# Designing a minibinder against a Rieske domain-containing protein

The target was a Rieske domain-containing protein from a Marinimicrobia bacterium.

Target sequence: MTNWTKLTDCRNLPVQQGRVVVVNEKPIAVFNIDGEFTAMDNRCPHRGGSLGDGEIEGEIVTCPWHGWQFNCRTGRAVENSSITVPTFPVDVRPDGLFVRID

Starting binder sequence: GPLLTRAEALRGHLAIARENVEIIKAFRRGDISLEEALRRGERLLRVLEDVARRAPKTPEMREMFARQRANIRMAMALMALGQ

A model of the two together, with the target as the first chain:
């Protein structure tokens, strides 16, 4: 079964910025990377830092707690590709952004 | 100091986020001591409070700076704990 959920207040997210959105009680990090919206689990796998609050350079987000870096498109940690944050598809529709987290 | 527009407050927020990451990176590289990292963190928190005080008084602005404050404090605590 496929469930798409609308992301509240994400359409105006500026390029190279991220935002934390709660979807069905799950915090999701949403990023606008050069005009493309990506989504991944907000919880940094190290100690649970908020990735949506991280600093972005290119397509890399840096966790604000320990400075671990992840690719916003793939969820892979830069320094250890065996560590991956779950990513979720984003669909751009006339009425907003939608994510599938099933 | 003078009141900020939303755009100016957002630029301040982003500059603070960048400096937080730079402190963390410099500490992890061994470029600065723990004592210096914590001093820079405390100075950064004072900058944050100034920007937040001058920002538009909306719920979203308050929440944005509150989350940023918590993240900087957590980063400082984790550096102090050797984590």
């Amino acid at each position: 079964m496929t469930n798409w959920t609308k992301l509240t207040d994400c359409r105006n997210l500026p390029v190279q910025q991220g935002r934390v959105v709660v979807v069905n009680e799950k915090p999701i990090a949403v990023f606008n990377i050069d005009g493309e919206f990506t989504a991944m689990d907000n919880r940094c796998p190290h100690r649970g830092g908020s990735l949506g609050d991280g600093e972005i350079e290119g397509e890399i987000v840096t966790c604000p707690w320990h400075g671990w870096q992840f690719n916003c498109r793939t969820g892979r940690a830069v320094e250890n590709s065996s560590i991956t944050v779950p990513t979720f598809p984003v669909d751009v529709r006339p009425d907003g952004l939608f994510v599938r987290i099933d | 100091g003078p009141l900020l527009t939303r755009a100016e407050a957002l630029r301040g927020h982003l500059a603070i986020a960048r400096e937080n990451v730079e402190i963390i990176k410099a500490f992890r590289r061994g470029d600065i001591s723990l004592e210096e990292a914590l001093r820079r963190g405390e100075r950064l928190l004072r900058v944050l409070e100034d920007v937040a005080r001058r920002a538009p008084k909306t719920p979203e602005m308050r929440e944005m700076f509150a989350r940023q404050r918590a993240n900087i404090r957590m980063a400082m605590a984790l550096m102090a704990l050797g984590q």

All structures and binding effects described here were computed, not measured.

1. Editing the binder's Ala17 to Leu and Arg67 to Asp made it far less likely to bind, by the model. Ala17, on helix 1, had grazed target Glu55, while Arg67, on helix 3, had formed a salt bridge with target Asp53. The variant could not be placed reliably. Facing one aspartate with another may have caused repulsion, though neither edit was isolated. The starting design remained the parent, the best design so far.

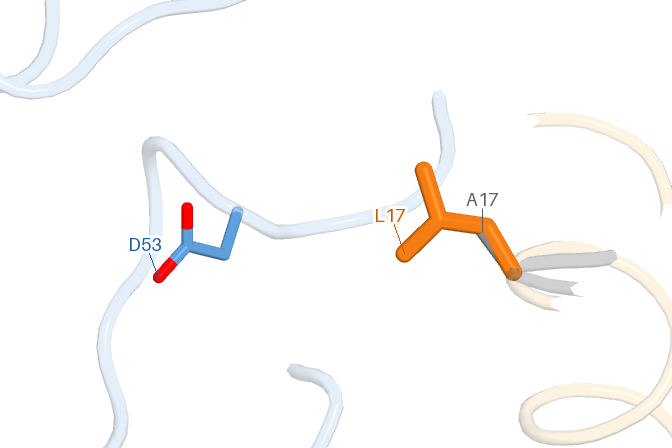
Ala17 to Leu near target Asp53, overlaid on the parent's pose, with the old side chain gray, the new one orange and target residues blue. Here and below, any dashes link polar atoms that lie close in one sampled model; the description keeps to bonds found in a majority of the models.

2. Ala17 to Lys gave a much better predicted binder. Where alanine had only brushed target Glu55, lysine lay along Asp53, Gly54 and Glu55. Its reach and positive charge plausibly suited this acidic stretch, although no salt bridge appeared. This design became the parent.

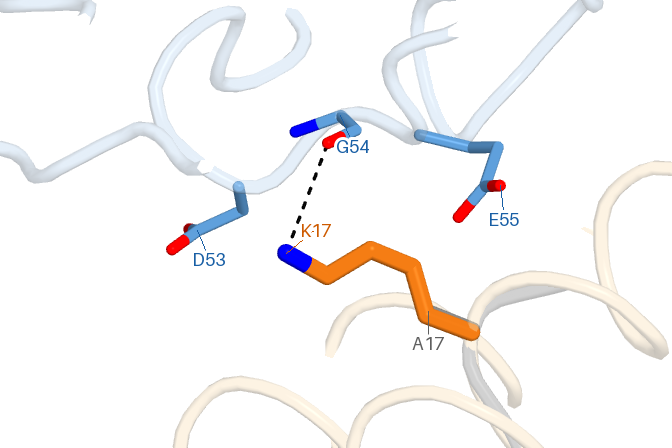
Ala17 to Lys beside target Asp53, Gly54 and Glu55.

3. With Lys17 to Leu and Arg28 to Met, predicted affinity was lower. Leucine kept contact with target Gly54 and Glu55 but not Asp53. Farther along helix 1, methionine lost the arginine's hydrogen bond to the backbone of target His66 and found no lasting partner. Either loss could have mattered, and both edits were dropped.

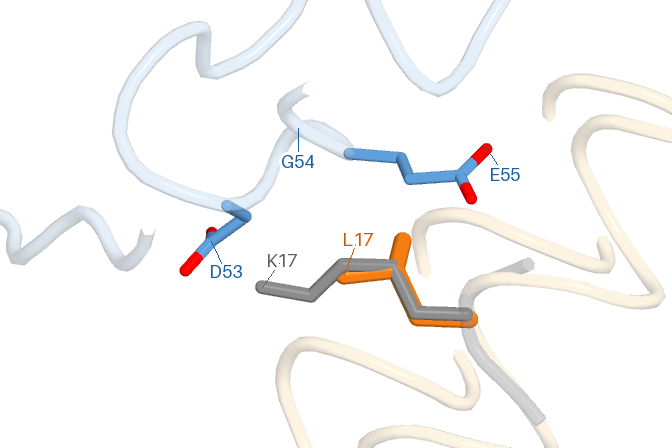
Lys17 to Leu beside target Asp53, Gly54 and Glu55.

4. Lys17 to Gln with Val21 to Phe came out far behind in the prediction. Glutamine hydrogen-bonded to the backbone of target Asp53. Valine had rested on target Glu55 and Thr62, and phenylalanine spread onto Gly54, Cys63 and Pro64 as well. However, binder Asn20 lost its hydrogen bond to the Pro64 backbone, and binder Asn71 stopped packing against target Trp65. The ring may have displaced its neighbors, and the parent was retained.

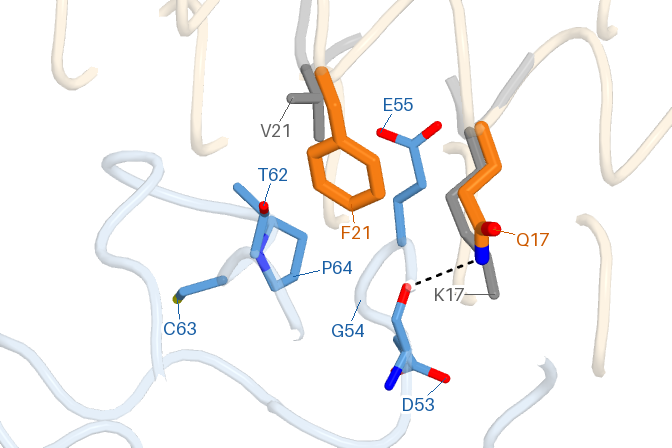
Val21 to Phe and Lys17 to Gln, with target Asp53, Gly54, Glu55, Thr62, Cys63 and Pro64.

5. Lys17 to Tyr and Asn71 to Met were predicted to weaken binding greatly. Asn71, on helix 3, had hydrogen-bonded to target Asp53 and Trp65, which methionine could hardly reproduce, and tyrosine replaced a flexible cation with a bulky ring. With no dependable structure for the variant, these remained possible causes only. Neither edit was kept.

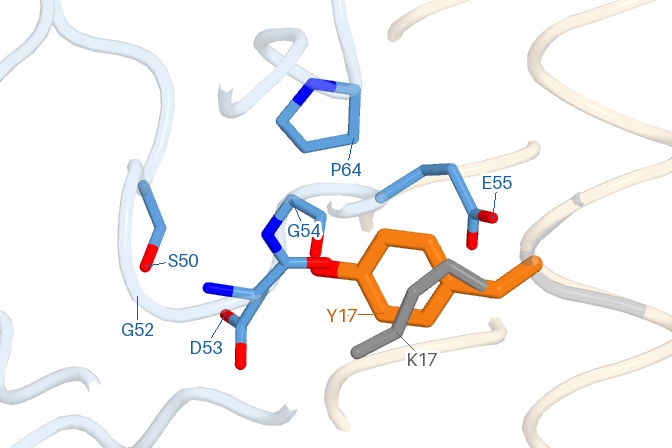
Lys17 to Tyr, overlaid on the parent's pose, near target Asp53, Gly54 and Glu55.

6. Lys17 to Val with Gln83 to Thr left predicted affinity about unchanged. Valine touched only target Glu55. At the binder's C-terminus, threonine lost the hydrogen bond to target Arg47 but stayed against it, and its backbone bonded to target His66. Binder Ile24 gained contact with target Pro64 and Trp65, while binder Glu22 came near the like-charged Glu55. Gains may have offset losses, so lysine was not indispensable in this pairing. The parent stayed.

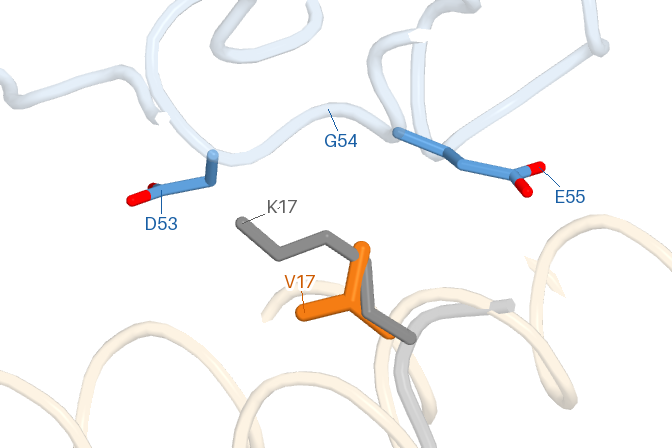
Lys17 to Val beside target Asp53, Gly54 and Glu55.

7. Lys25 to Glu produced a far poorer predicted binder and was discarded. The lysine, on helix 1, had only skimmed target Gln69, and the variant had no trustworthy placement. That slight contact did not explain the drop, though added negative charge may have been unwelcome near a partly acidic surface.

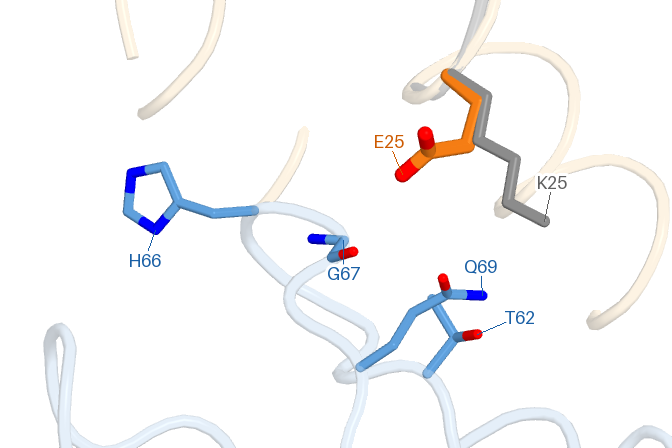
Lys25 to Glu, overlaid on the parent's pose, near target Thr62, His66, Gly67 and Gln69.

8. Ile24 to Leu came out level in the prediction. Isoleucine had leaned on target His66 from helix 1, whereas leucine met Pro64, Trp65 and Gly67. This loop apparently accepted either hydrophobic shape. The parent kept Ile24.

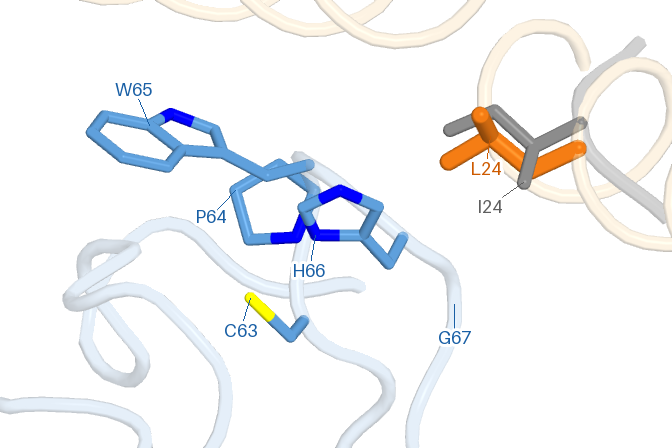
Ile24 to Leu against the target stretch from Cys63 to Gly67.

9. After Leu14 to Tyr and Ile24 to Val, the binder was about as likely to bind, by the model. Each new residue kept its predecessor's partner, target Gln17 for helix 1 position 14 and target His66 for position 24. Binder Lys17 left target Asp53 and Glu55 to hydrogen-bond with Gln17, binder Arg18 lost a salt bridge to Glu55, and binder Lys25 reached target Thr62. The exchanges seemed to balance, and neither edit was adopted.

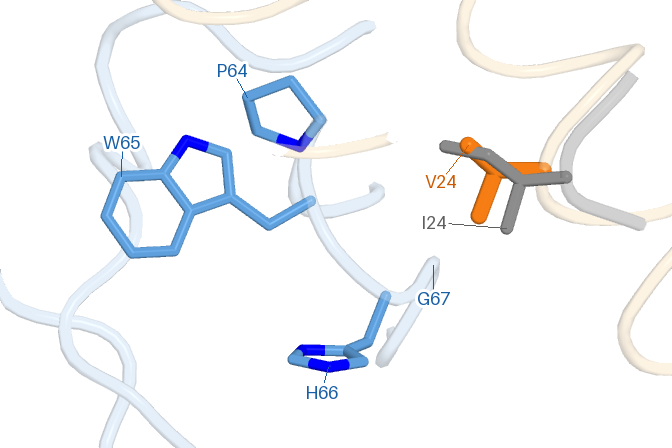
Ile24 to Val beside target Pro64, Trp65, His66 and Gly67.

10. Lys25 to His together with Arg28 to Glu was predicted to strengthen binding. Histidine settled against target Gly67 and Gln69 and hydrogen-bonded to the Gly67 backbone. Glutamate gave up the arginine's bond to target His66, and binder Lys17 and Asn71 stopped packing against target Asp53 and Trp65, respectively. The histidine's contacts offered a plausible explanation, but it was not tested alone. Both edits entered the new parent.

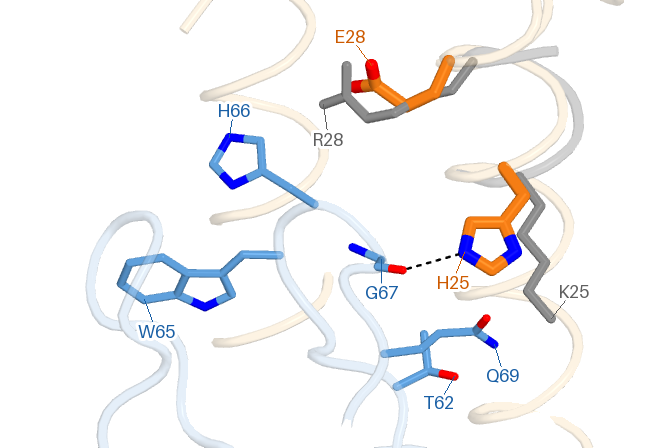
Lys25 to His and Arg28 to Glu, with target Thr62, Trp65, His66, Gly67 and Gln69.

11. Glu35 to Ala made no real difference to predicted affinity. Neither side chain at this helix 2 position held a lasting contact with the target, which probably explained the indifference. The edit was not carried forward.

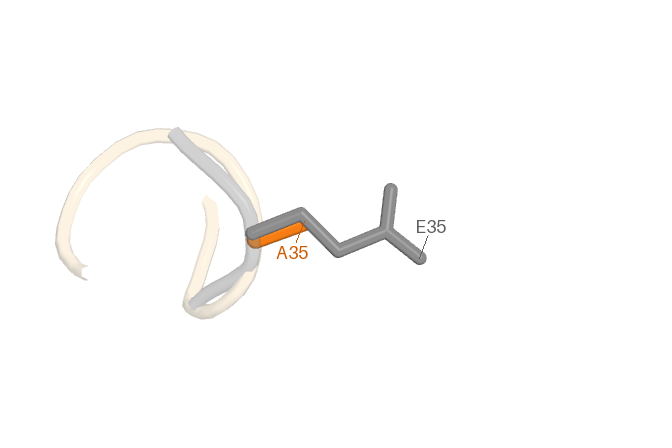
Glu35 to Ala, with no target residue close enough to be drawn.

12. Leu10 to Ile and Gln83 to Ser came out behind in the prediction. Position 10, on helix 1, grazed target Gln17 both before and after. Serine still touched target His66 but lost the glutamine's hydrogen bonds to Arg47 and His66, while binder Lys17 regained target Asp53. A looser C-terminus was the likelier cost, and the parent stood.

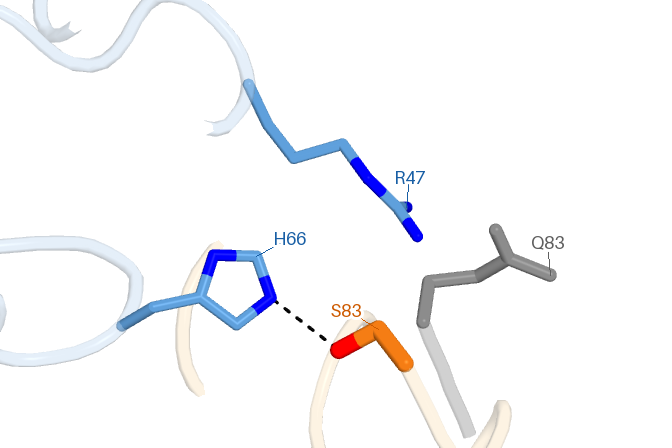
Gln83 to Ser near target Arg47 and His66.

13. Lys17 to Glu with Val21 to Thr made the design much less likely to bind, by the model. Lys17 had hydrogen-bonded to the backbone of target Gly54, and Val21 had sat against target Glu55 and Thr62. No reliable complex emerged. Glutamate may have been repelled by Asp53 and Glu55, and threonine made a hydrophobic contact more polar. Both edits were dropped.

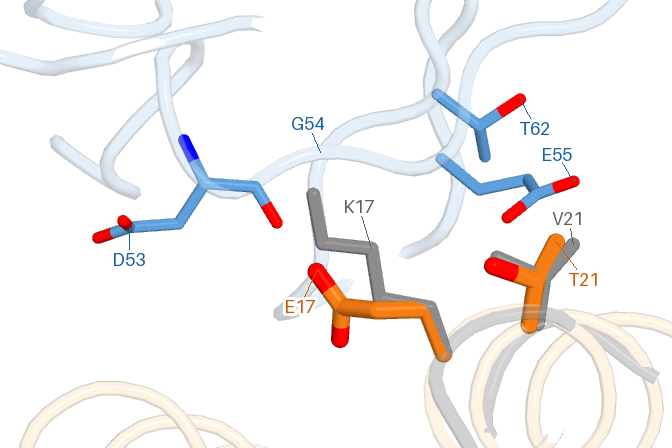
Lys17 to Glu and Val21 to Thr, overlaid on the parent's pose, near target Asp53, Gly54, Glu55 and Thr62.

14. Leu10 to Ile with Asn20 to His yielded a better predicted binder. Histidine, on helix 1, preserved the hydrogen bond to the backbone of target Pro64 and also packed against that proline, as binder Ile24 now did. Ile10 still only brushed target Gln17, so histidine seemed the likelier contributor, though it was not isolated. This variant became the parent.

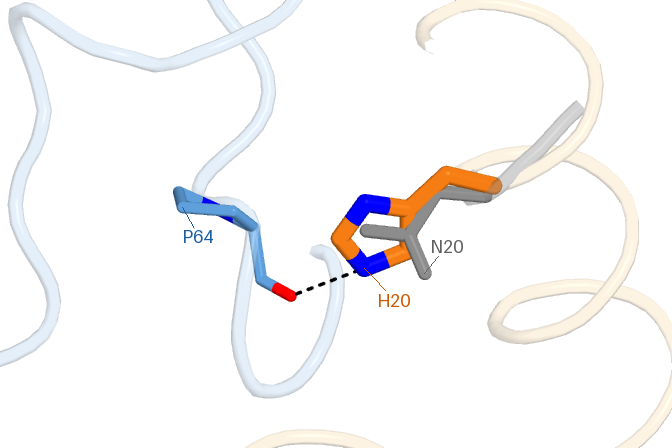
Asn20 to His beside target Pro64.

15. Predicted affinity was much lower with His20 to Val and Leu78 to Asn. Valine lost the hold on target Pro64. Leu78, on helix 3, had covered target Trp65 and His66, but asparagine scarcely reached Trp65. The binder shifted, with its Lys17 leaving target Asp53 and Gly54 for a salt bridge to Glu57. Weakening both anchors may have let it slide, and the parent was kept.

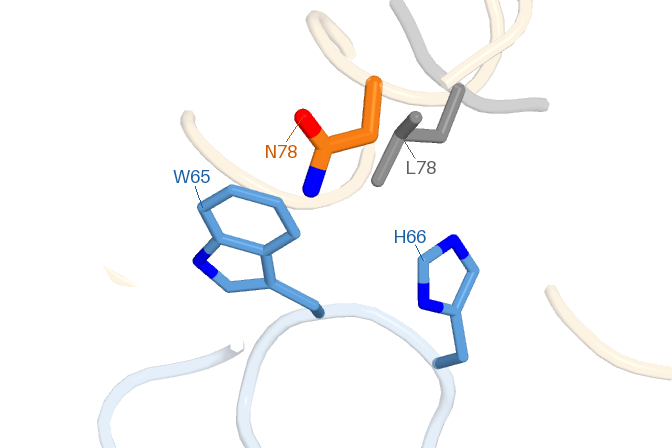
Leu78 to Asn near target Trp65 and His66.

16. His20 to Phe and Met74 to Trp came out far behind in the prediction, and neither was retained. Phenylalanine could not donate the histidine's hydrogen bond to target Pro64. Met74 had lain against target Trp65 from helix 3, where tryptophan may have been too large. The model gave no credible arrangement in which to check either idea.

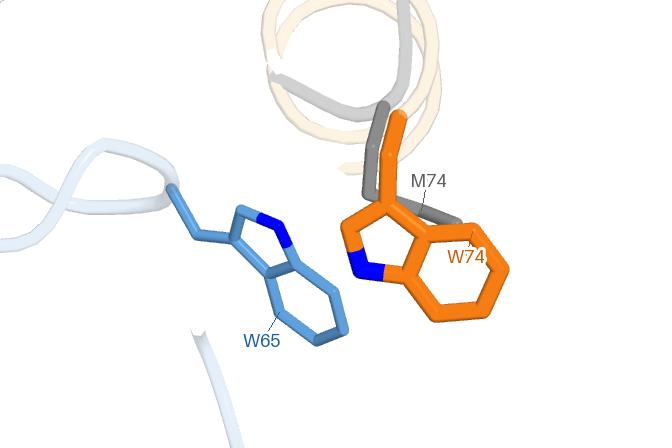
Met74 to Trp, overlaid on the parent's pose, beside target Trp65.

17. Ile24 to Val with Leu78 to Arg was predicted to weaken binding sharply. Valine kept target His66 but lost Pro64. Arginine still lay on target Trp65 and His66, yet brought its positive charge close to target Arg47. A new hydrogen bond from binder Arg67 to target Ser50 did not compensate. Since Val24 had been tolerated in step 9, repulsion at position 78 was the stronger suspect. The parent was unchanged.

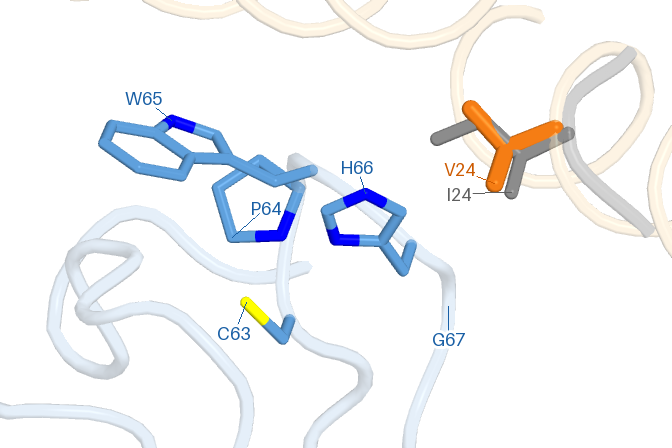
Ile24 to Val beside the target stretch from Cys63 to Gly67.

18. Lys17 to Tyr and Leu78 to Thr made a much poorer predicted binder, and were rejected. Tyrosine traded the lysine's hydrogen bonds to the backbone of target Asp53 and Gly54 for one to Thr62, and lay against Glu55 and Glu57. The smaller threonine still touched target Trp65 and His66. The binder moved, gaining polar contacts through its Arg18 and Arg67, but its His20 left target Pro64 and its Val21 left Glu55. The new contacts apparently could not replace the old.

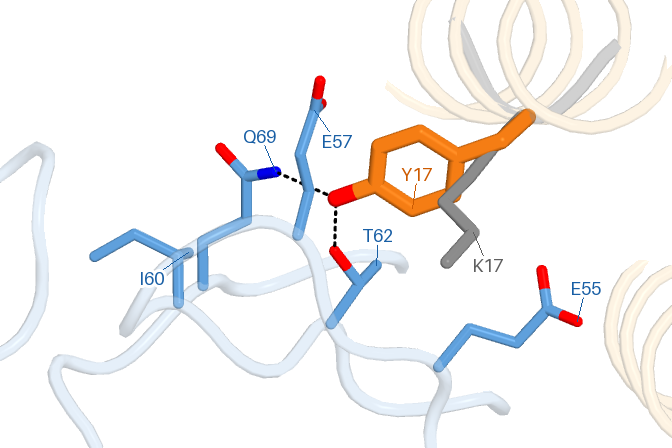
Lys17 to Tyr, with the parent overlaid on the new pose, near target Glu55, Glu57, Ile60, Thr62 and Gln69.

The best design came from step 14 and carried Leu10 to Ile, Ala17 to Lys, Asn20 to His, Lys25 to His and Arg28 to Glu. It was a far better predicted binder than the start, with a confidently modelled interface.

Final binder sequence: GPLLTRAEAIRGHLAIKREHVEIIHAFERGDISLEEALRRGERLLRVLEDVARRAPKTPEMREMFARQRANIRMAMALMALGQ

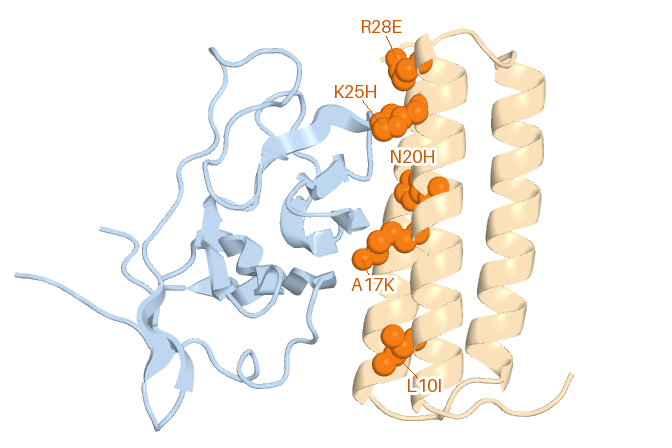
The final complex, with the target pale blue, the binder pale orange and side chains that differ from the start as orange spheres.

The predictions favored a binder that gripped the target's Pro64–His66 loop and complemented its acidic Asp53–Glu55 stretch. On helix 1, that meant Lys17 along the acidic stretch, a compact Val21 against Glu55 and Thr62, and a medium-sized hydrophobic residue at 24. Histidines at 20 and 25 combined packing with hydrogen bonds to the backbone of target Pro64 and Gly67. On helix 3, Arg67 paired with target Asp53, Asn71 bonded to Asp53 and Trp65, and the nonpolar Met74, Ala75 and Leu78 covered Trp65. The binder's terminal Gln83 added a backbone bond to target His66.

The predictions disfavored glutamate at binder position 25. On the less certain evidence of paired edits, they also argued against acidic residues at 17 or 67, bulky aromatics at 17, 20, 21 or 74, removal of the hydrogen-bonding side chain at 20 or 71, and polar or positive replacements for Leu78.